# Reshaping an antibody Fv against a Rhizobium DUF4376 protein

The target, a DUF4376 domain-containing protein from Rhizobium: MTQTFARVADGLVIEVVTLPDGVDIAESYHVDLAETFFSCDATVQQGYAYDGKKFTSPVAPEITMADLVAYAAAKRFAVETGGIFVGGFSISTDRASQSLIIGAYNYVQANPDVTVKFKTAAGFVNLTAAQIMTVANAVGAHVQAAFAAESEIIAKISDGTINAPADIDAASWPANS

The starting antibody Fv: VH: EVQLVESGGGLIQPGGSLRLSCAASGFTFSSSFMSWVRQAPGKGLEWVSVIADDGSTKYADSVKGRFTISRDNSKNTLYLQMSSLRAEDTAVYYCARVRWTPDNYWGQGTMVTVSS VL: DIQMTQSPFTLSASVGDRVTITCRASQSIGYLVNWYQQKPGKAPKLLIYAAISLQSGVPSRFSGSESGTDFTLTISSLQPEDFATYYCQQLLNFSLTFGQGTKVEIK

The two are predicted to dock like this:
Amino acid sequence: MTQTFARVADGLVIEVVTLPDGVDIAESYHVDLAETFFSCDATVQQGYAYDGKKFTSPVAPEITMADLVAYAAAKRFAVETGGIFVGGFSISTDRASQSLIIGAYNYVQANPDVTVKFKTAAGFVNLTAAQIMTVANAVGAHVQAAFAAESEIIAKISDGTINAPADIDAASWPANS
Amino acid sequence: EVQLVESGGGLIQPGGSLRLSCAASGFTFSSSFMSWVRQAPGKGLEWVSVIADDGSTKYADSVKGRFTISRDNSKNTLYLQMSSLRAEDTAVYYCARVRWTPDNYWGQGTMVTVSS
Amino acid sequence: DIQMTQSPFTLSASVGDRVTITCRASQSIGYLVNWYQQKPGKAPKLLIYAAISLQSGVPSRFSGSESGTDFTLTISSLQPEDFATYYCQQLLNFSLTFGQGTKVEIK
Repeated sequence: MTQTFARVADGLVIEVVTLPDGVDIAESYHVDLAETFFSCDATVQQGYAYDGKKFTSPVAPEITMADLVAYAAAKRFAVETGGIFVGGFSISTDRASQSLIIGAYNYVQANPDVTVKFKTAAGFVNLTAAQIMTVANAVGAHVQAAFAAESEIIAKISDGTINAPADIDAASWPANS
Repeated sequence: EVQLVESGGGLIQPGGSLRLSCAASGFTFSSSFMSWVRQAPGKGLEWVSVIADDGSTKYADSVKGRFTISRDNSKNTLYLQMSSLRAEDTAVYYCARVRWTPDNYWGQGTMVTVSS
Repeated sequence: DIQMTQSPFTLSASVGDRVTITCRASQSIGYLVNWYQQKPGKAPKLLIYAAISLQSGVPSRFSGSESGTDFTLTISSLQPEDFATYYCQQLLNFSLTFGQGTKVEIK
């Protein structure tokens, strides 16, 4: 069997020691140091508060509204840029890919009879102007859906309906596949 | 020459299990989305399942939880594991690479009959 | 899932007739539609991809058109080999749903 003692300074547990049963704390430490140890149960850890009567665990930092808003923005970015499936192909939606598809959209608007060589992860495919416009609109709809979901989540954070990151993850995000 | 050849169809009792295979050649299988499409006798085409090149899958509601699509890229082979089979699963099952580009390919199908 | 509502289910026609078949998507899908022809005992054959583009080797009497969520397959002058069943298919998302089919029969 063992005894557990907490050394306290300024109301804070700064170390925890265990001694065999029957060993006096005053015989193990100099008297000035020994009087700063207090008997405690084995659950007490460094960082606990002591008020002279009881030990309490430190309060875990609260997740703030700002933390949840930042989490929602990060989730939106991951979904926004996570890609989509269109017409039997995987289409990249990272920010560079979004910019390239906008350029292709403008090009085929001015040149409706062109065939564009479109780069995919599996190589080049030939796409018509109608196909390029369809891909660009699908990418735009995906990005807008991601921002719309973020906007709804921000409102729910503000009214307290969402109060944990898990609630954000479980929200109705647009699919990446 | 592109080929998709289905096999593994046959007669099975309700509640039974069956695994279909589709051997692919003539295109890069590992970078392709692959699908199963079925057609009950005298009925229309019904999409069953798809698997992407990254292994992501999706299923029609009628088969969700009972069927599993998978692929083996080292063998250029698509699979459909069917379980808890019902009479309404009776159909010709097609293996396909479905795209909105000219390189859209279909097998000839394999017949699955679910009957007592 | 996106629904494709195809009409008519059955169509009786004579050689030389102009035939139109329609599909309506339940939401905007751009040009993400394929059209297939299927004859008894055969796999579907791609006719039109991306709503309006004619597949190589398909006769020019076949054409596709798009207006919003309405898609049309037209056969300008029906030939004996065109008696078959026709399907539209949407390809916007990972679920690749078909219309119910249109059987074109000899009158």

The site combines two strands (Phe85, Val86, Phe89, Ser90), the Gly87–Gly88 loop between them, and a helical face running from Ala130 to Ala138. Ala122 and Ser177 add loop contacts. Antibody residues carry H: or L: for heavy or light chain and are numbered sequentially along each chain, while target residues have no prefix.

All structures and binding effects here are computed, not measured, and may be mistaken. The starting Fv is our first working design.

## Round 1: L:Ala50 to Leu

For this CDR-L2 variant, we'd expect much weaker binding than the working design's. The alanine rests against Gln131, and with leucine no reliable complex emerges. The spot may be too tight for a larger side chain.

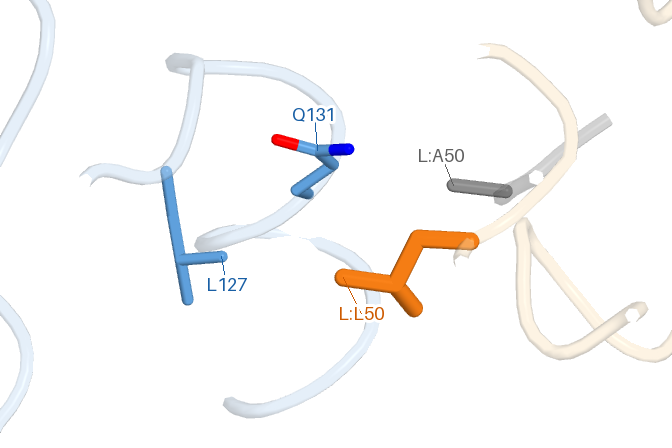
L:Ala50 to Leu near Leu127 and Gln131, with the old side chain gray, the new one orange and target residues blue. Here and below, any dashes link polar atoms that lie close in one sampled model; only those that persist from model to model count as bonds in the text.

## Round 2: H:Phe33 to Tyr, H:Ala52 to Met, L:Tyr31 to Phe

Predicted affinity falls sharply. Originally, H:Phe33 in CDR-H1 covers Phe85 and Gly88 through Ser90, and H:Ala52 in CDR-H2 meets Phe85. L:Tyr31 in CDR-L1 touches Ala130 and makes a backbone hydrogen bond with Thr134. The variant has no dependable pose. Crowding around Phe85 is plausible, but no single replacement can be blamed.

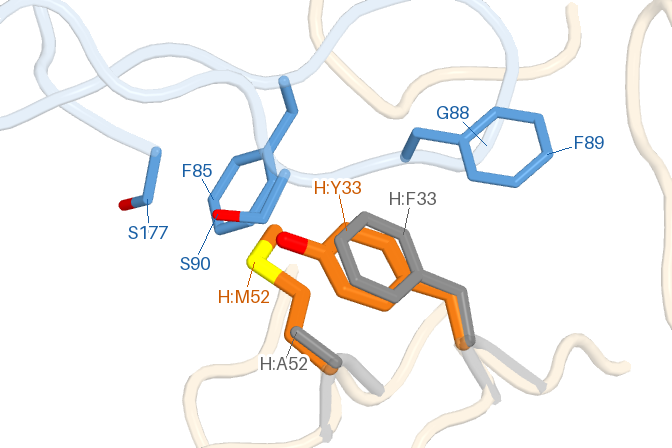
H:Phe33 to Tyr and H:Ala52 to Met, overlaid on the earlier pose near Phe85 and Phe89.

## Round 3: L:Tyr31 to Gln, L:Leu91 to Arg, L:Phe94 to Leu

These replacements greatly loosen the modelled grip. In CDR-L3, L:Leu91 lies against Gly87, bonded backbone to backbone, and L:Phe94 contacts Phe85 and Ser177. The variant cannot be placed with confidence. Removing two rings while bringing a charge to the glycine loop may be too disruptive.

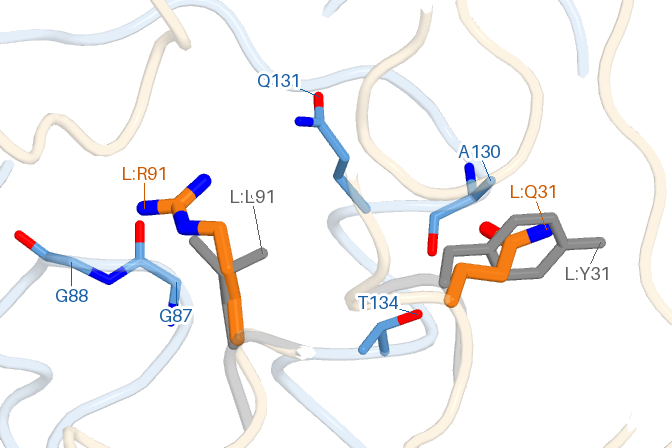
L:Tyr31 to Gln and L:Leu91 to Arg, overlaid on the earlier pose near Gly87 and Thr134.

## Round 4: L:Ile29 to Leu, L:Leu91 to Ile, L:Leu92 to Ala

We'd expect weaker binding from this variant. Position 29 in CDR-L1 still only grazes Thr134, and L:Ile91 keeps the Gly87 contacts. L:Ala92 in CDR-L3 gives up faint contacts with Val86 and Ala138, and the unchanged L:Tyr31 loses its bond to Thr134. Even mild replacements can apparently disturb a neighbor.

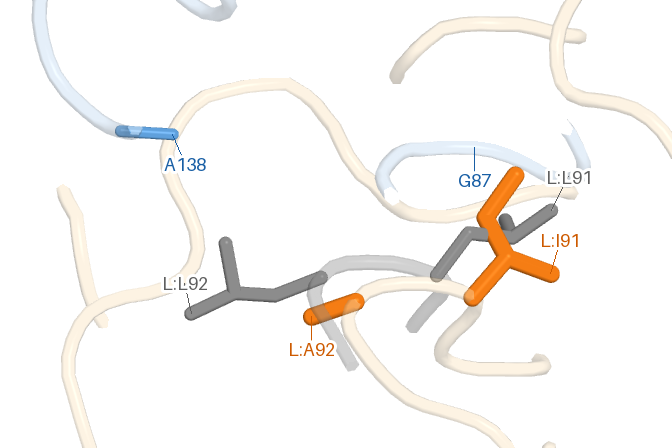
L:Leu91 to Ile and L:Leu92 to Ala near Gly87 and Ala138.

## Round 5: H:Arg99 to Trp, H:Trp100 to Tyr, L:Leu92 to Phe

The affinity prediction drops steeply. In CDR-H3, H:Arg99 leans on Phe89, while H:Trp100 spans Gly87, Phe89, Gln131, Thr134 and Val135. No trustworthy pose remains. Tyrosine may cover that broad patch poorly, though either accompanying replacement could contribute.

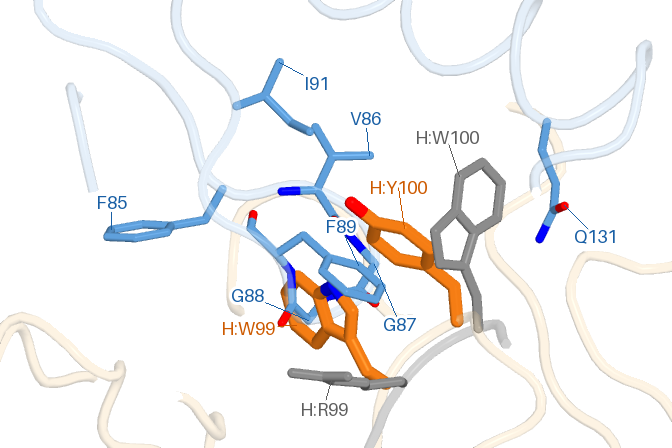
H:Trp100 to Tyr and H:Arg99 to Trp, overlaid on the earlier pose near Gly87, Phe89 and Gln131.

## Round 6: L:Ala50 to Ser, L:Ile52 to Arg, L:Leu92 to Gly

The predicted hold becomes far looser, and the binding geometry is uncertain. L:Ala50 and L:Ile52 in CDR-L2 had faced Gln131 and, faintly, Ala130. Polar groups may suit this helical face badly, or glycine may make CDR-L3 too flexible.

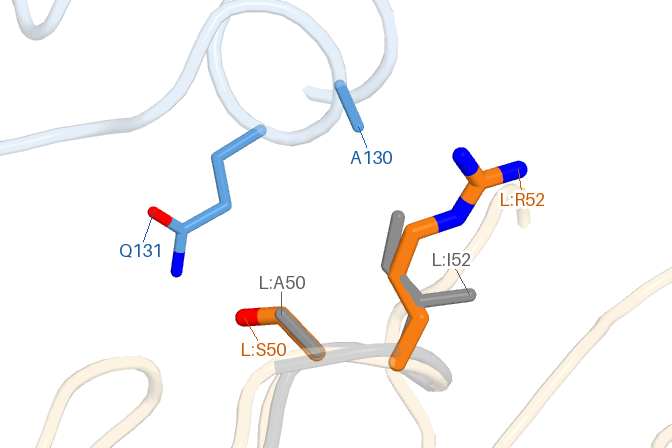
L:Ile52 to Arg and L:Ala50 to Ser, overlaid on the earlier pose near Ala130 and Gln131.

## Round 7: L:Leu92 to Tyr

With this replacement, we'd expect binding to be much weaker. Leucine brushes Phe85, Val86 and Ala138, whereas tyrosine brushes only Phe85. Such small losses hardly explain the drop. Perhaps the ring has no room to settle among its present neighbors.

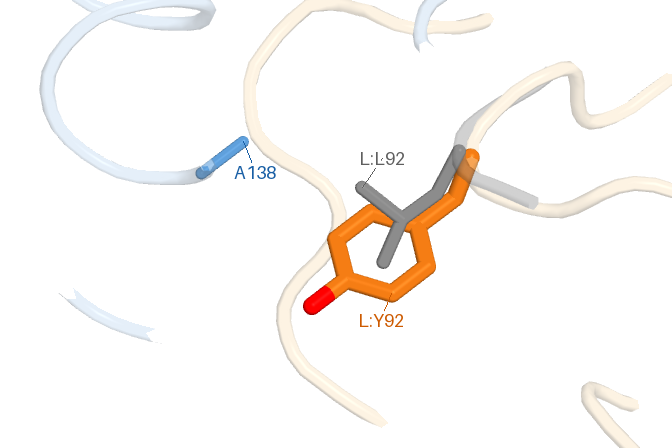
L:Leu92 to Tyr near Ala138.

## Round 8: L:Ala50 to Thr

Computed affinity goes far down. Threonine keeps the Gln131 contact and even adds a hydrogen bond to it, so the contacts do not explain the result. Together with leucine and serine, it suggests that this position prefers something as small and nonpolar as alanine.

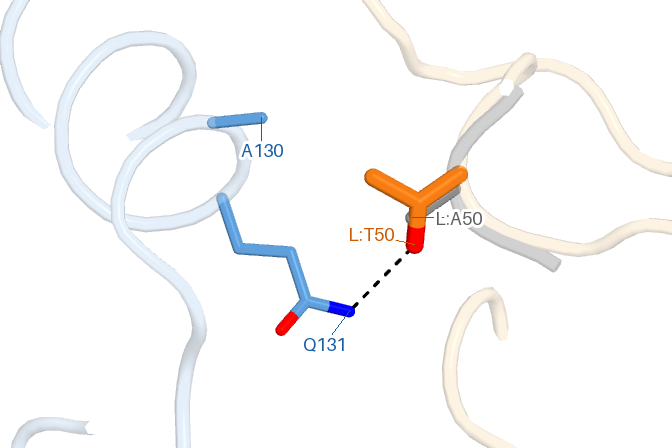
L:Ala50 to Thr near Ala130 and Gln131.

## Round 9: H:Val98 to Pro, H:Thr101 to Ser, L:Tyr31 to Gly

The Fv's modelled grip loosens. In CDR-H3, position 98 stays at the fringe of the glycine loop, and H:Ser101 retains little of threonine's contact with Phe89. L:Gly31 loses the Ala130 packing and the Thr134 bond. These losses probably outweigh a new contact between H:Arg99 and Gly88.

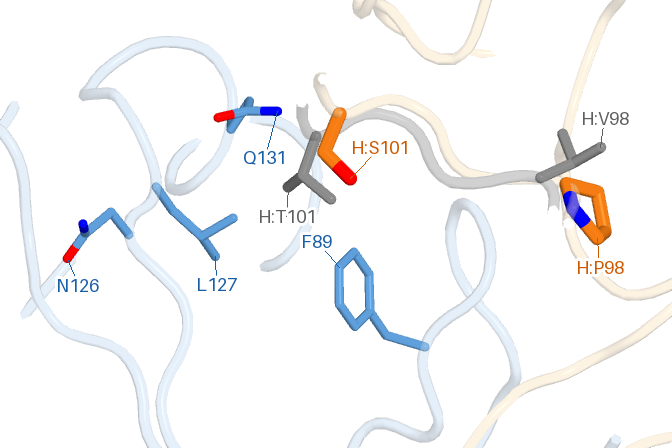
H:Thr101 to Ser and H:Val98 to Pro near Phe89 and Gln131.

## Round 10: L:Phe94 to Glu

For this variant, we'd expect stronger binding than the working design's. Phenylalanine simply sits against Phe85 and Ser177. Glutamate keeps the Phe85 packing and forms a hydrogen bond with Ser177, so it seems better matched to a spot that is part aromatic, part polar. L:Glu94 joins the working design.

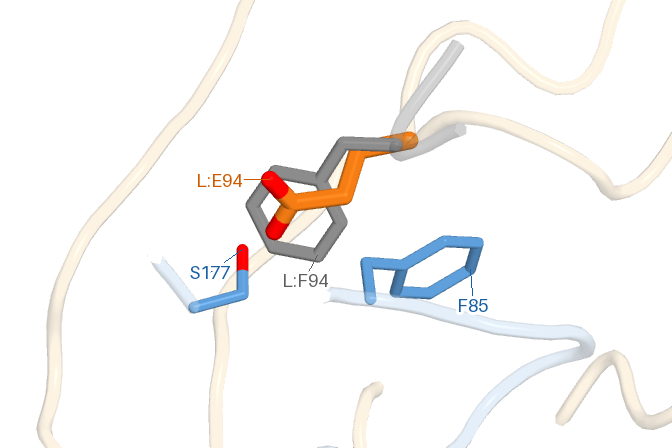
L:Phe94 to Glu near Phe85 and Ser177.

## Round 11: L:Leu32 to Ser, L:Ile52 to Val, L:Leu91 to Phe

Predicted affinity declines heavily. In CDR-L1, L:Leu32 presses on Val86 and Thr134, but serine only skims Thr134. L:Val52 drifts out of contact, while L:Phe91 preserves the Gly87 interactions. Packing lost with nothing to replace it is one possible cause.

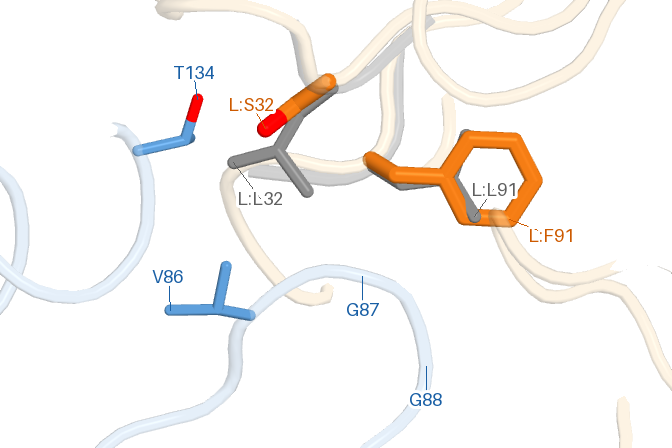
L:Leu91 to Phe and L:Leu32 to Ser near Val86, Gly87 and Thr134.

## Round 12: H:Val98 to Leu

This replacement leaves the predicted grip about as it was. Both hydrophobic residues make only marginal contact with Gly87 and Gly88, so the extra carbon seems to find nothing to engage. The working design keeps valine.

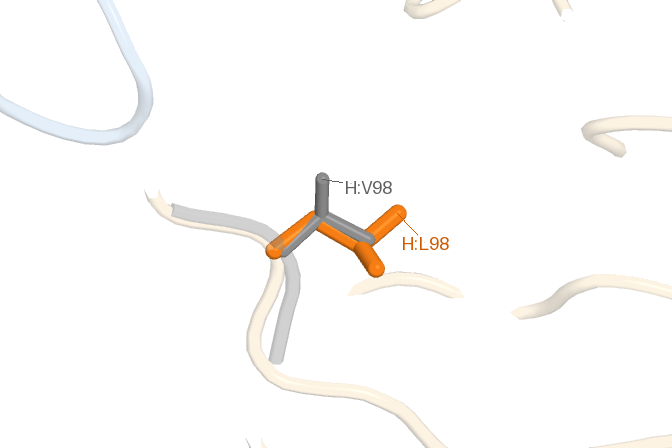
H:Val98 to Leu, with no target residue close enough to draw.

## Round 13: L:Glu94 to Tyr

Here we'd expect weaker binding. Tyrosine contacts Phe85 and Ser177, but its hydrogen bond goes to the serine's backbone. Both aromatic residues trail glutamate, which suggests that its charge or bonding geometry matters more than ring surface.

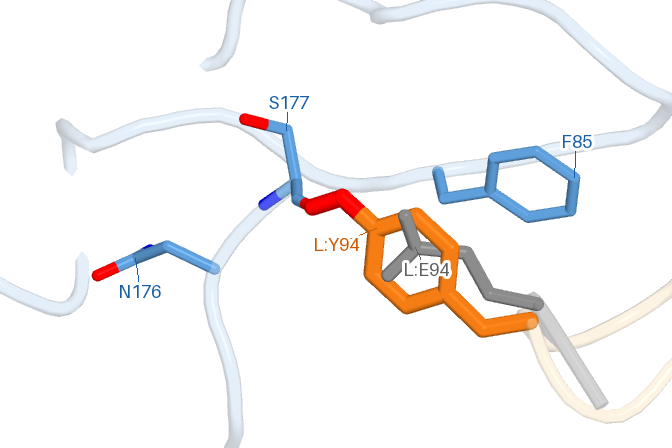
L:Glu94 to Tyr near Phe85, Asn176 and Ser177.

## Round 14: H:Val98 to Leu, L:Leu32 to Ala, L:Leu92 to Tyr

Predicted affinity rises. H:Leu98 remains peripheral, and L:Ala32 surrenders the Val86 contact and most of the Thr134 contact. L:Tyr92 now lies against Thr134 and Ala138, where its leucine predecessor was only grazing Phe85.

Tyrosine alone fared badly in round 7, so shrinking L:Leu32 plausibly opens room for the ring. That is an inference, since the pair is never tested by itself and L:Glu94 is also present now. All three replacements enter the working design.

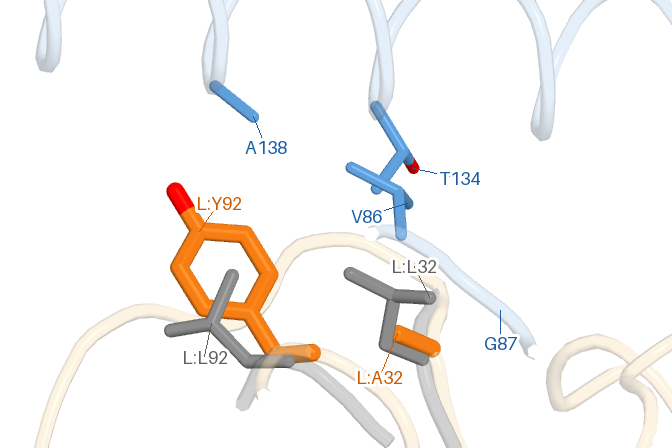
L:Leu92 to Tyr and L:Leu32 to Ala near Val86, Thr134 and Ala138.

## Round 15: H:Trp100 to Ser

The modelled grip slackens greatly. Serine keeps the backbone bonds with Gly87 and Gln131 and adds another bond to Gly87. However, tryptophan's packing across Val86, Gly87, Phe89 and the helix disappears, and H:Phe33 loses Gly88. Hydrogen bonds apparently cannot substitute for the large ring.

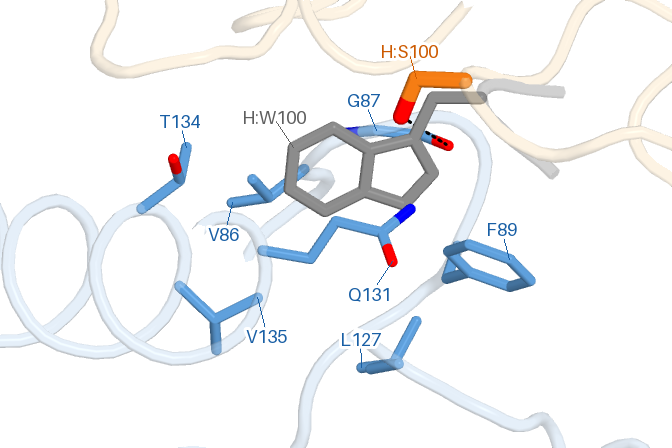
H:Trp100 to Ser near Gly87, Phe89, Gln131 and Val135.

## Round 16: L:Tyr49 to Arg, L:Ser53 to Lys, L:Leu96 to Ser

We'd expect far weaker binding from this combination. The framework residue L:Tyr49 and CDR-L2's L:Ser53 lightly touch Gln131 and Thr128, while L:Leu96 in CDR-L3 rests on Phe85. The variant yields no convincing pose. Two new positive charges or the lost hydrophobic contact could be responsible.

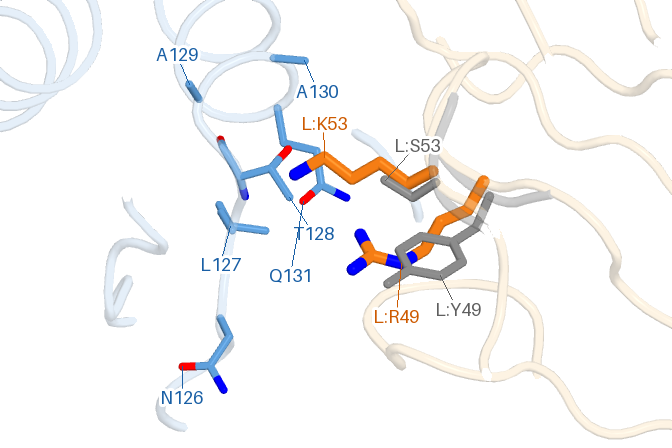
L:Tyr49 to Arg and L:Ser53 to Lys, overlaid on the earlier pose near Thr128 and Gln131.

## The final design

The best design overall comes from round 14: VH: EVQLVESGGGLIQPGGSLRLSCAASGFTFSSSFMSWVRQAPGKGLEWVSVIADDGSTKYADSVKGRFTISRDNSKNTLYLQMSSLRAEDTAVYYCARLRWTPDNYWGQGTMVTVSS VL: DIQMTQSPFTLSASVGDRVTITCRASQSIGYAVNWYQQKPGKAPKLLIYAAISLQSGVPSRFSGSESGTDFTLTISSLQPEDFATYYCQQLYNESLTFGQGTKVEIK

It carries H:Val98 to Leu, L:Leu32 to Ala, L:Leu92 to Tyr and L:Phe94 to Glu. It is predicted to bind far better than the starting Fv, with a confidently modelled interface.

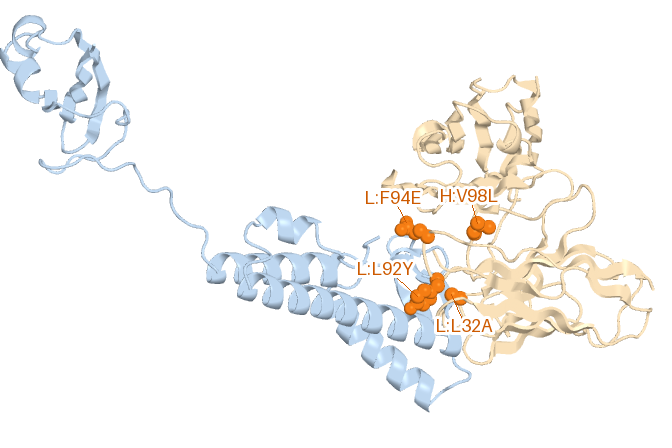
The final complex, with the target pale blue, the binder pale orange and the changed side chains as orange spheres.

## What this target wants

The predictions favor a large aromatic residue, H:Trp100, bridging the strands and the helix, with backbone bonds from it and L:Leu91 to Gly87. H:Phe33, H:Arg99 and H:Thr101 surround Phe89, and L:Leu96 meets Phe85, though these are only ever changed in groups.

Along the helix, the favored arrangement is a small L:Ala50 at Gln131, L:Tyr31 at Ala130, and L:Tyr92 on Thr134 and Ala138, accompanied by a small L:Ala32. Beside Ser177, glutamate at L:94 is preferred to either aromatic residue tried. H:98 accepts valine or leucine.

The predictions argue against enlarging L:Ala50, trading the ring of H:Trp100 for hydrogen bonds, and introducing L:Tyr92 while L:Leu32 remains. Every variant that introduces arginine or lysine also fares badly, although each carries other replacements too.